# Reshaping a Minibinder for a Rhizobium STAS Domain, One Replacement at a Time

The target is a STAS domain-containing protein from unclassified Rhizobium; the sequence below may be only one domain of it. STAS domains take their name from sulfate transporters and anti-sigma factor antagonists, two families in which they occur.

Target sequence: MSGKAMKKLSLEKILDLNEASALHGKLMSMRGSDLAIDGSAVERCGALCIQVLMSASKTWEQEKLSFKFSNISDALVKTMQLIGVNHEMMLAKESKQ

The binder is an 81-residue minibinder.

Starting binder sequence: MTIEEIKEVVKEIVREAKNGKELAKEVFKLAEKTGHPWFAIAAAIDVLEESGSGKDDKTNKKDMKELIKFYREHGFEFILL

Here is the predicted structure of the unmutated complex.
């Protein structure tokens, strides 16, 4: 019987192009557990960091683990809207299908 | 290729491209090569948005619109896969 250990990741204030590699590495190191993402502190976010987060969300889904945003800042929403990503899909989503 | 390698190549592509058509062509070549096509496109959008890419504002905005349009047309498929 394995115990579930939910992990939490608080995103930094600046998630621009320069932060994408570190964010990706951090997410990869956290695989194997349910993950809650707190994005409330983000003041600037680029498209690459959003794509890193989306790719990670898909990886968690394929491994049948939870990948959920507990909070999403206005800065994150703005970048998501810029590139056509629906931010409602990133929030604590219900399982469908 | 790593995200860091993609980032460096994209910065060079944006700096060297003479127009938006050439920029898109080179970004797409990189995307095909890496197996991470949307990382390359997203990185290019970020480089252009910084306005410090070494190109004038008007040209950068035009090139960015082209890349964003392409991302929107195909980016959601990446999320769904």
């Amino acid at each position: 019987m394995s115990g579930k250990a939910m992990k939490k990741l608080s995103l930094e204030k600046i998630l621009d192009l320069n932060e994408a590699s570190a964010l990706h590495g951090k997410l990869m190191s956290m695989r194997g557990s349910d993950l809650a993402i707190d994005g409330s502190a983000v003041e600037r976010c680029g498209a690459l960091c959003i794509q890193v987060l989306m790719s990670a969300s898909k990886t968690w889904e394929q491994e049948k683990l939870s990948f959920k945003f507990s909070n999403i800042s206005d800065a994150l929403v703005k970048t998501m809207q810029l590139i056509g990503v629906n931010h409602e899909m990133m929030l604590a989503k219900e399982s469908k299908q | 290729m790593t995200i860091e390698e993609i980032k460096e190549v994209v910065k060079e592509i944006v700096r060297e491209a003479k127009n938006g058509k050439e920029l898109a062509k080179e970004v797409f070549k990189l995307a095909e090569k890496t197996g991470h096509p949307w990382f390359a496109i997203a990185a290019a959008i970020d480089v252009l948005e910084e306005s410090g890419s070494g190109k004038d504002d008007k040209t950068n905005k035009k090139d960015m619109k082209e890349l964003i349009k392409f991302y929107r047309e195909h980016g959601f498929e990446f999320i769904l896969l």

The site on the target is mostly helical. One stretch runs from L17 to M28, another from A47 to Q62, and a third covers Q81 to I83. Loop residues, including D16, G46 and G84, border them. The surface mixes greasy residues (L17, L48, V52, L82) with polar ones (Q51, S55, K58). The binder meets it with helices 1, 3 and 4 and with the loop at its C-terminal end.

Every structure and every binding outcome described here was computed by a model; none was measured in a laboratory.

## Round 1: I3→T + E4→D + A42→E

Two replacements fell in helix 1 and one in helix 3. Together they ranked far worse than the starting design, which remained the running best. I3 had packed against the target's A20, S21 and H24, E4 had grazed S21, and A42 had sat against A47 and L48. The model gave no reliable bound arrangement for the variant, so its new contacts cannot be read. One possible reason is that glutamate brought size and charge to a spot where a small alanine had faced greasy residues, but the three changes cannot be separated.

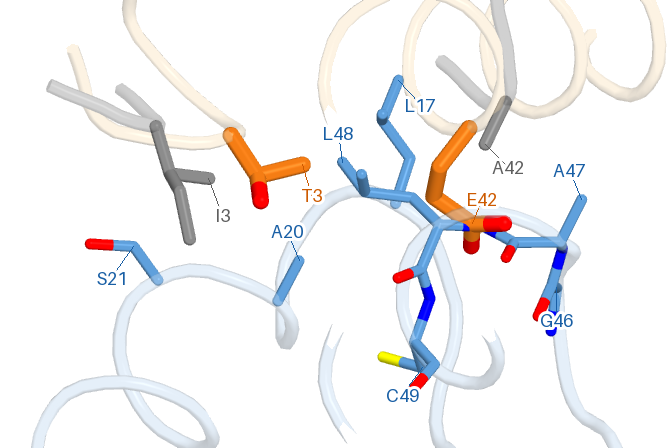
I3→T and A42→E near the target's S21, A47 and L48, with the old side chains in gray, the new ones in orange and the target's residues in blue. Here and below, any dashes link polar atoms that lie close in one sampled model; the description keeps to bonds found in a majority of the models.

## Round 2: I79→P

Position 79 lies in the binder's C-terminal loop. Proline here was predicted to be harmful, and the starting design was kept. The isoleucine had made only slight contact with the target's M54 and K58, and the variant's own placement was too uncertain to interpret. Proline stiffens a chain, which may have kept the loop from settling as before.

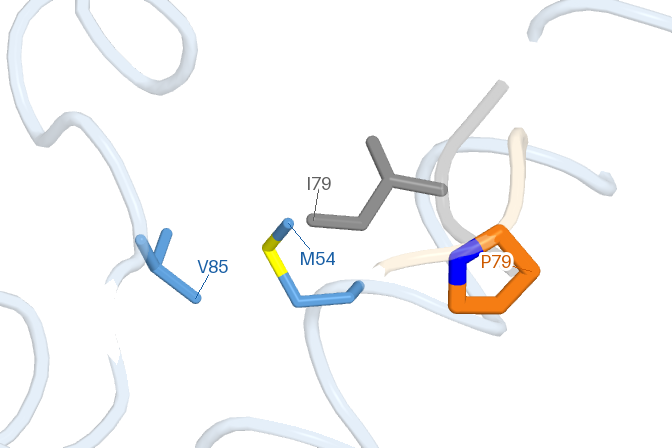
I79→P in the C-terminal loop, with the target's M54 and V85.

## Round 3: D46→V

D46 sits in helix 3. Replacing it with valine was computed to be strongly unfavorable, so the running best did not change. The aspartate had packed on the target's L17, G46 and A47, while its side chain hydrogen-bonded to the backbone of A47 and L48. Valine is uncharged and cannot form such hydrogen bonds, which probably accounts for the drop, although no dependable pose was available to confirm it.

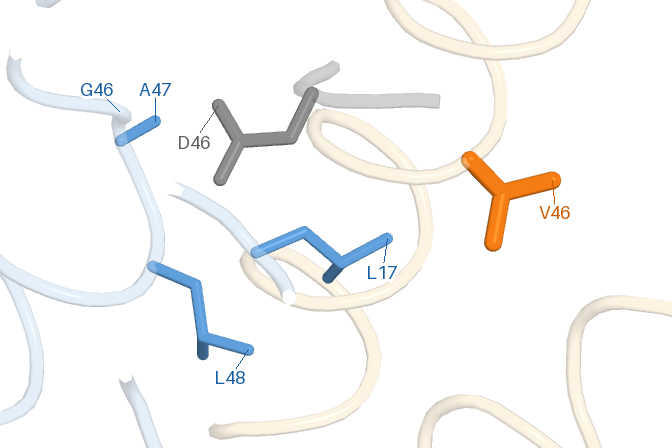
D46→V beside the target's L17, G46, A47 and L48.

## Round 4: I3→F + R72→Y + I79→V

This set touched helix 1, helix 4 and the C-terminal loop. It was expected to reduce affinity greatly, and the starting design stayed in place. Before the change, I3 packed on the target's A20, S21 and H24, the R72 side chain hydrogen-bonded to the backbone of Q81 and L82, and I79 lightly touched M54 and K58. What replaced those contacts is unclear, because the modelled complex was not trustworthy. Phenylalanine may have been too bulky for position 3, but the blame cannot be assigned to any one change.

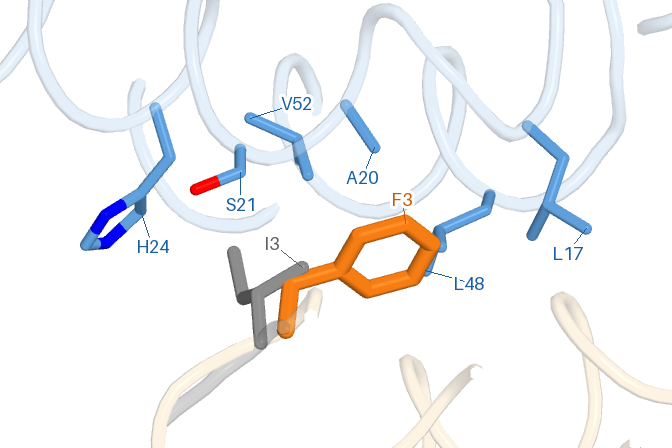
I3→F in helix 1, with the target's A20, S21, H24 and L48 among the residues drawn.

## Round 5: K7→E + R72→L + L80→E

These replacements lay in helix 1, helix 4 and the C-terminal loop. As a set they were predicted to be harmless, ranking about level with the running best, which was not replaced. E7 still packed on the target's L17 and L48, as K7 had. L72 lost the arginine's hydrogen bonds to the backbone of Q81 and L82 but packed on I83. At position 80, a faint contact with K58 gave way to faint contacts with S55 and T59. Gains and losses may have offset one another.

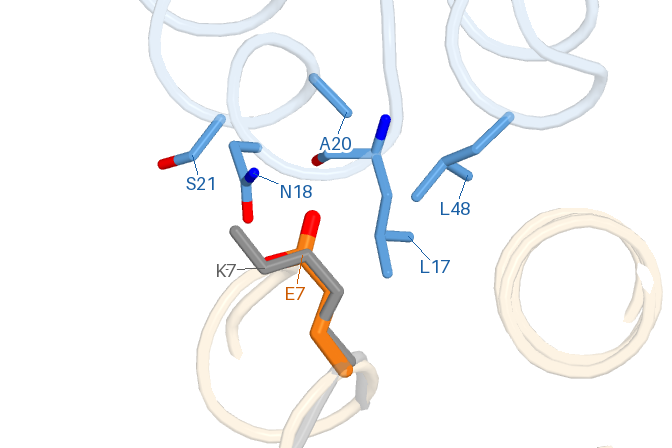
K7→E in helix 1, with the target's L17, S21 and L48 among the residues drawn.

## Round 6: I3→R

Arginine at position 3 of helix 1, tried by itself, ranked far worse, and the starting design was retained. The isoleucine had rested on the target's A20, S21 and H24; no confident replacement contacts could be modelled. The likely reason is that a long, charged side chain took the place of a compact, greasy one.

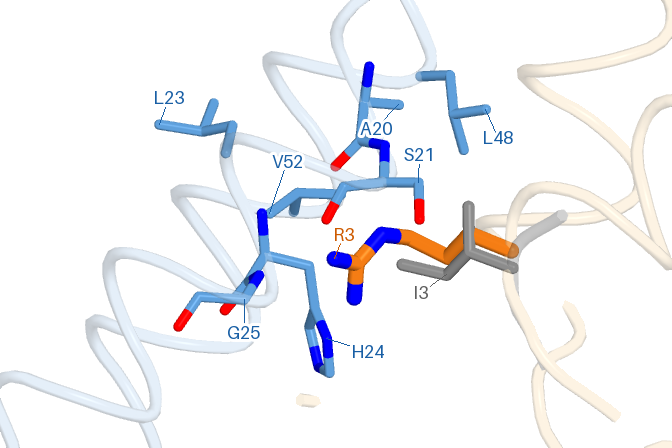
I3→R, with the target's A20, S21, H24 and L48 among the residues drawn.

## Round 7: Y71→F

Y71 is in helix 4. Phenylalanine in its place was computed to be highly unfavorable, leaving the running best as it was. The tyrosine had hydrogen-bonded to the target's Q51 and packed on I83. Phenylalanine keeps the aromatic ring but lacks the hydroxyl, so the lost hydrogen bond is the probable cause, even though the variant's pose was unresolved.

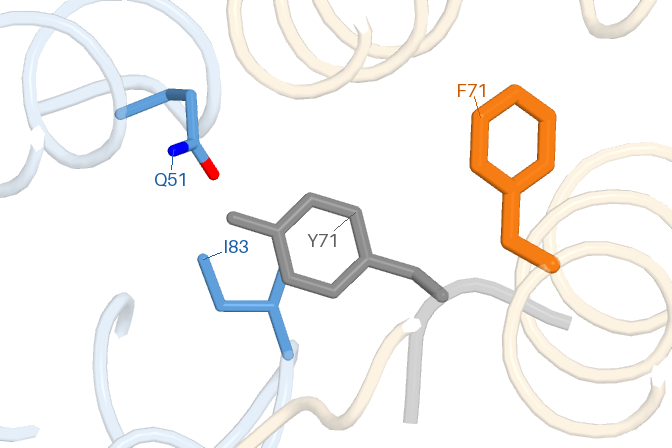
Y71→F facing the target's Q51 and I83.

## Round 8: G75→K

Position 75 is in the loop after helix 4. Lysine here was predicted to be helpful, and the variant became the new running best. Neither the glycine nor the lysine made a steady contact with the target, so the interface does not explain the gain.

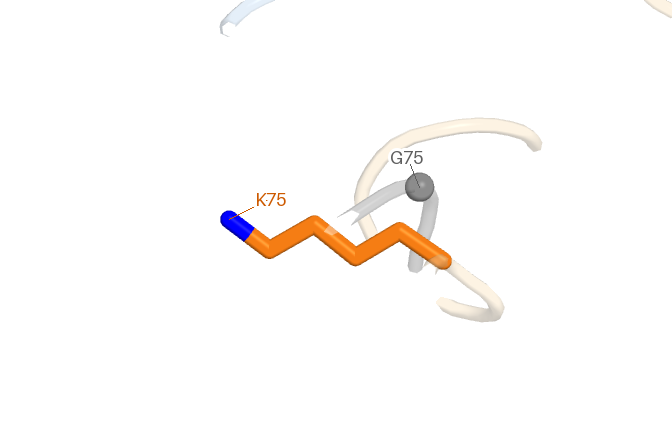
G75→K in its loop, with no target residue close enough to be drawn.

## Round 9: F39→L

F39 lies in helix 3. Leucine was expected to reduce affinity, and the design carrying K75 was kept. The phenylalanine had packed on the target's H24, L48, Q51 and V52; leucine held only L48 and Q51. The binder's L80 also lost its packing on K58. A smaller side chain without an aromatic ring probably covered less of this surface.

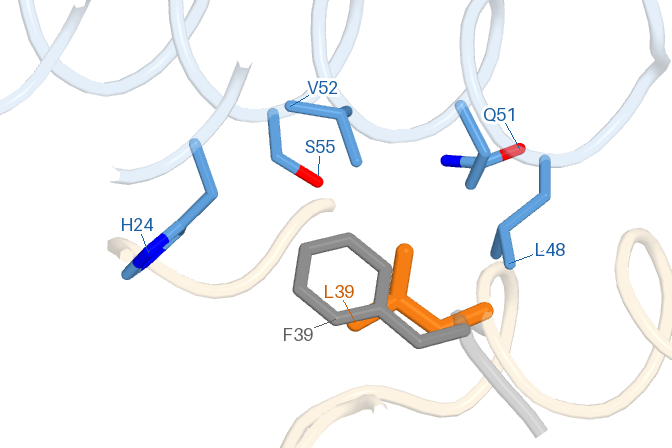
F39→L against the target's H24, L48, Q51, V52 and S55.

## Round 10: I68→V

This helix 4 replacement made almost no predicted difference, and the running best was not updated. I68 had packed on the target's L82, which V68 only grazed. Valine is slightly smaller but just as greasy, which may be why the change was tolerated.

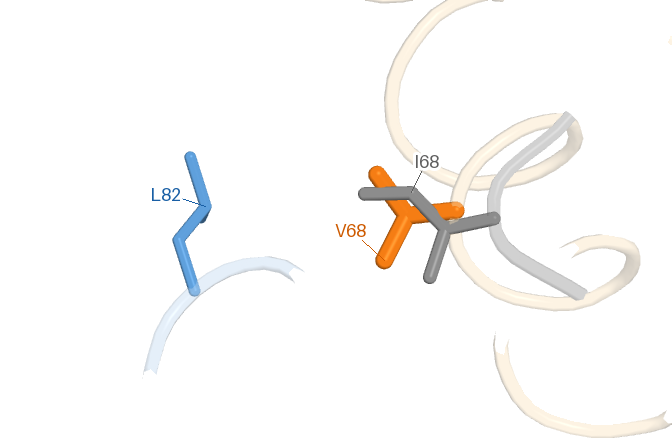
I68→V next to the target's L82.

## Round 11: E4→W + F39→L + L81→Q

The changes fell in helix 1, helix 3 and the C-terminal loop. The trio ranked far worse than the running best, which stood. E4 had hydrogen-bonded to the target's S21, and F39 had packed on H24, L48, Q51 and V52. L81 had packed on L27, M28, S55 and A56, with its backbone hydrogen-bonded to T59. No convincing pose showed what remained. F39→L had already ranked worse alone, though by less; the further loss cannot be divided between the other two.

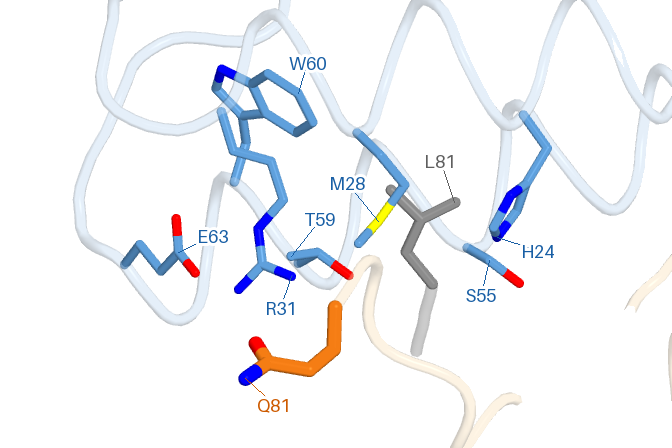
L81→Q in the C-terminal loop, with the target's M28, S55 and T59 among the residues drawn.

## Round 12: S51→L

Position 51 is in helix 3. Leucine was expected to enhance affinity, and this variant became the running best. The serine had made no steady contact, while the leucine lightly touched the target's L17. Nearby, V47 and E50 now packed on L17, and the E50 side chain hydrogen-bonded to its backbone. A greasy side chain beside a greasy target residue plausibly helped.

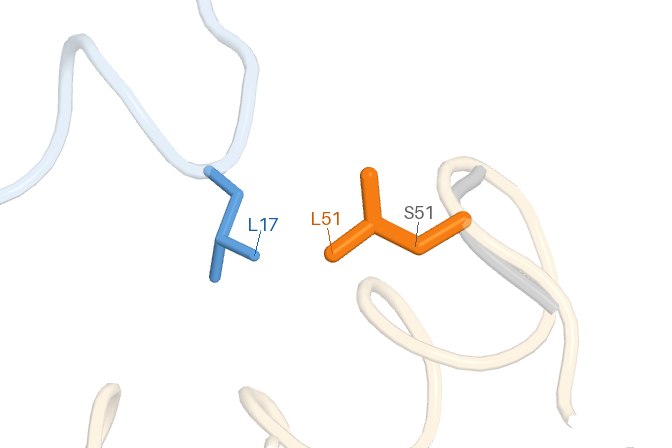
S51→L beside the target's L17.

## Round 13: F39→I

Isoleucine at position 39 of helix 3 was predicted to be severely harmful, so the design with K75 and L51 remained the best. The phenylalanine had packed on the target's L48, Q51, V52 and S55; isoleucine kept only L48. As with leucine, the loss of aromatic bulk is the likely reason.

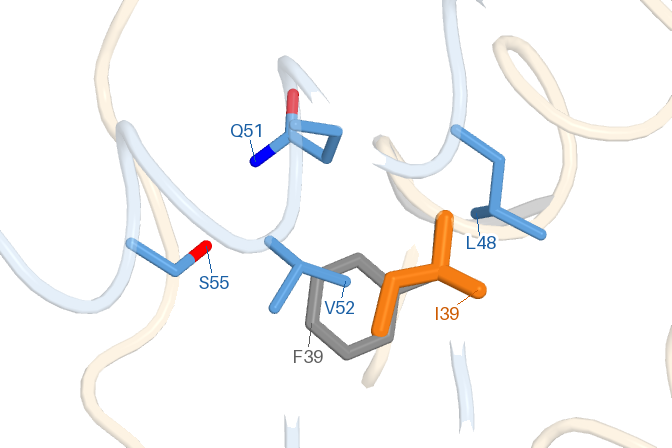
F39→I with the target's L48, Q51, V52 and S55.

## Round 14: D46→Q

Glutamine at position 46 of helix 3 ranked worse, and the running best was unchanged. The aspartate's side chain had hydrogen-bonded to the backbone of the target's A47 and L48; glutamine's did so with L15, L48 and C49. It still packed on L17 and G46, but no longer on A47. The binder's A43, L51 and K75 even gained packing, on L48, L17 and G84. Since new contacts did not rescue the variant, the missing negative charge may matter, as it may have with valine.

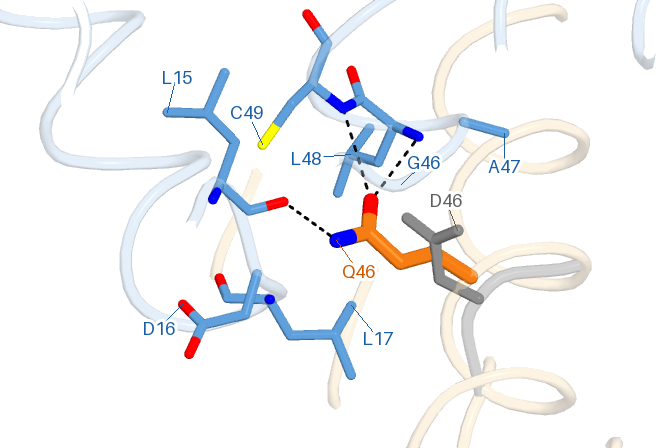
D46→Q with the target's L17, A47, L48 and C49 among the residues drawn.

## Round 15: W38→G + F78→D + L81→N

One replacement was in helix 3 and two were in the C-terminal loop. The combination was computed to be favorable and became the running best. W38 had packed on the target's Q51, which G38 barely met. F78 had brushed Q51 and K58, whereas D78 formed a backbone hydrogen bond to S55. L81 gave up its packing on M28, S55 and A56 and its backbone hydrogen bond to T59; N81 only skimmed H24 and M28. The binder's A43 gained packing on L48. These mixed contacts do not clearly explain the gain, and no single change can claim it.

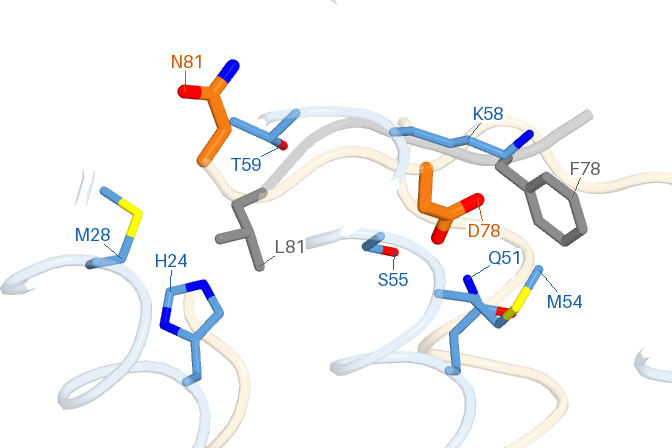
F78→D and L81→N, with the target's M28, S55, K58 and T59 among the residues drawn.

## Round 16: E50→I + F76→Y + E77→N

This set covered helix 3 and the loop after helix 4. It ranked about the same, and the running best was kept. E50 had packed on the target's L17 and D16, close to the like charge of D16, with its side chain hydrogen-bonded to L17's backbone; I50 packed only on L17. Y76 and N77 made slight contacts, much as F76 and E77 had. Removing a charge clash may have balanced the lost hydrogen bond.

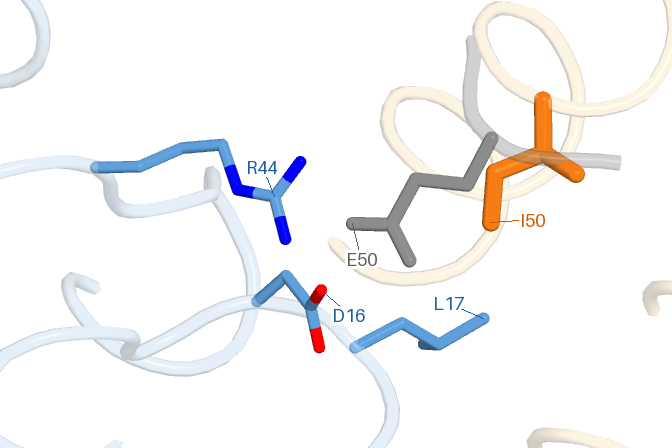
E50→I near the target's D16, L17 and R44.

## Round 17: F76→E

Glutamate at loop position 76 was predicted to be harmful, and the running best held. F76 had lightly touched the target's Q51 and K58, while E76 made a backbone hydrogen bond to K58. K75 also gained contacts with Q51, M54 and G84. These additions do not explain the decline; losing the aromatic side chain might.

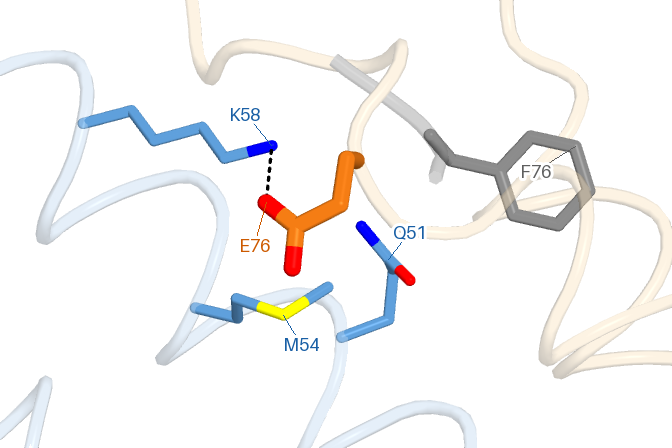
F76→E with the target's Q51, M54 and K58.

## The final design

The overall best was the design from round 15, carrying W38→G, S51→L, G75→K, F78→D and L81→N. It ranked far better than the start in the predictions, with a confidently modelled interface. In that model, the binder's L80 packs on the target's H24, M28, S55, A56 and T59.

Final binder sequence: MTIEEIKEVVKEIVREAKNGKELAKEVFKLAEKTGHPGFAIAAAIDVLEELGSGKDDKTNKKDMKELIKFYREHKFEDILN

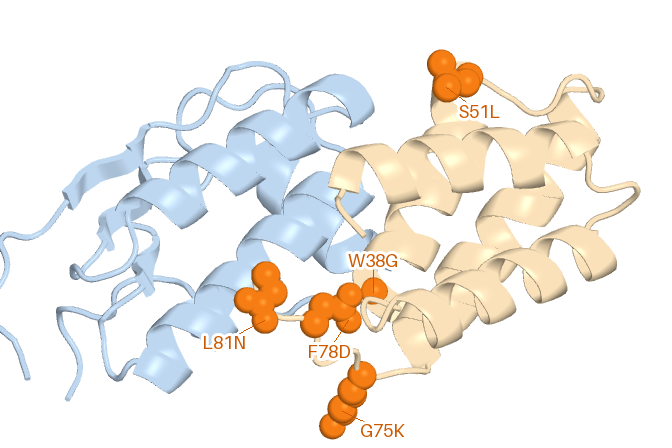
The whole final complex, with the target in pale blue, the binder in pale orange and the side chains that differ from the start as orange spheres.

## What this target wants from a binder

The predictions favor keeping four positions. Position 3 calls for a compact, greasy side chain against A20, S21 and H24: arginine was strongly harmful alone, while threonine and phenylalanine appeared only in failed sets. Position 39 needs phenylalanine's aromatic bulk over L48, Q51 and V52, since both leucine and isoleucine fell short. Position 46 favors aspartate, which reaches the backbone of A47 and L48. Position 71 needs tyrosine, hydroxyl included, to engage Q51.

Elsewhere there is more freedom. Position 68 accepts valine against L82, and leucine at 51 suits the neighborhood of L17. Lysine at 75 is favored for reasons the contacts do not show. G38, D78 and N81 are supported only as a group, and the changes at 7, 72 and 80 were tolerated only together.

The predictions advise against proline at 79 and glutamate at 76. Glutamate at 42, facing A47 and L48, is also suspect, though it was never tested alone. Above all, a new contact is not a gain in itself: D46→Q and F76→E both added some and still ranked worse.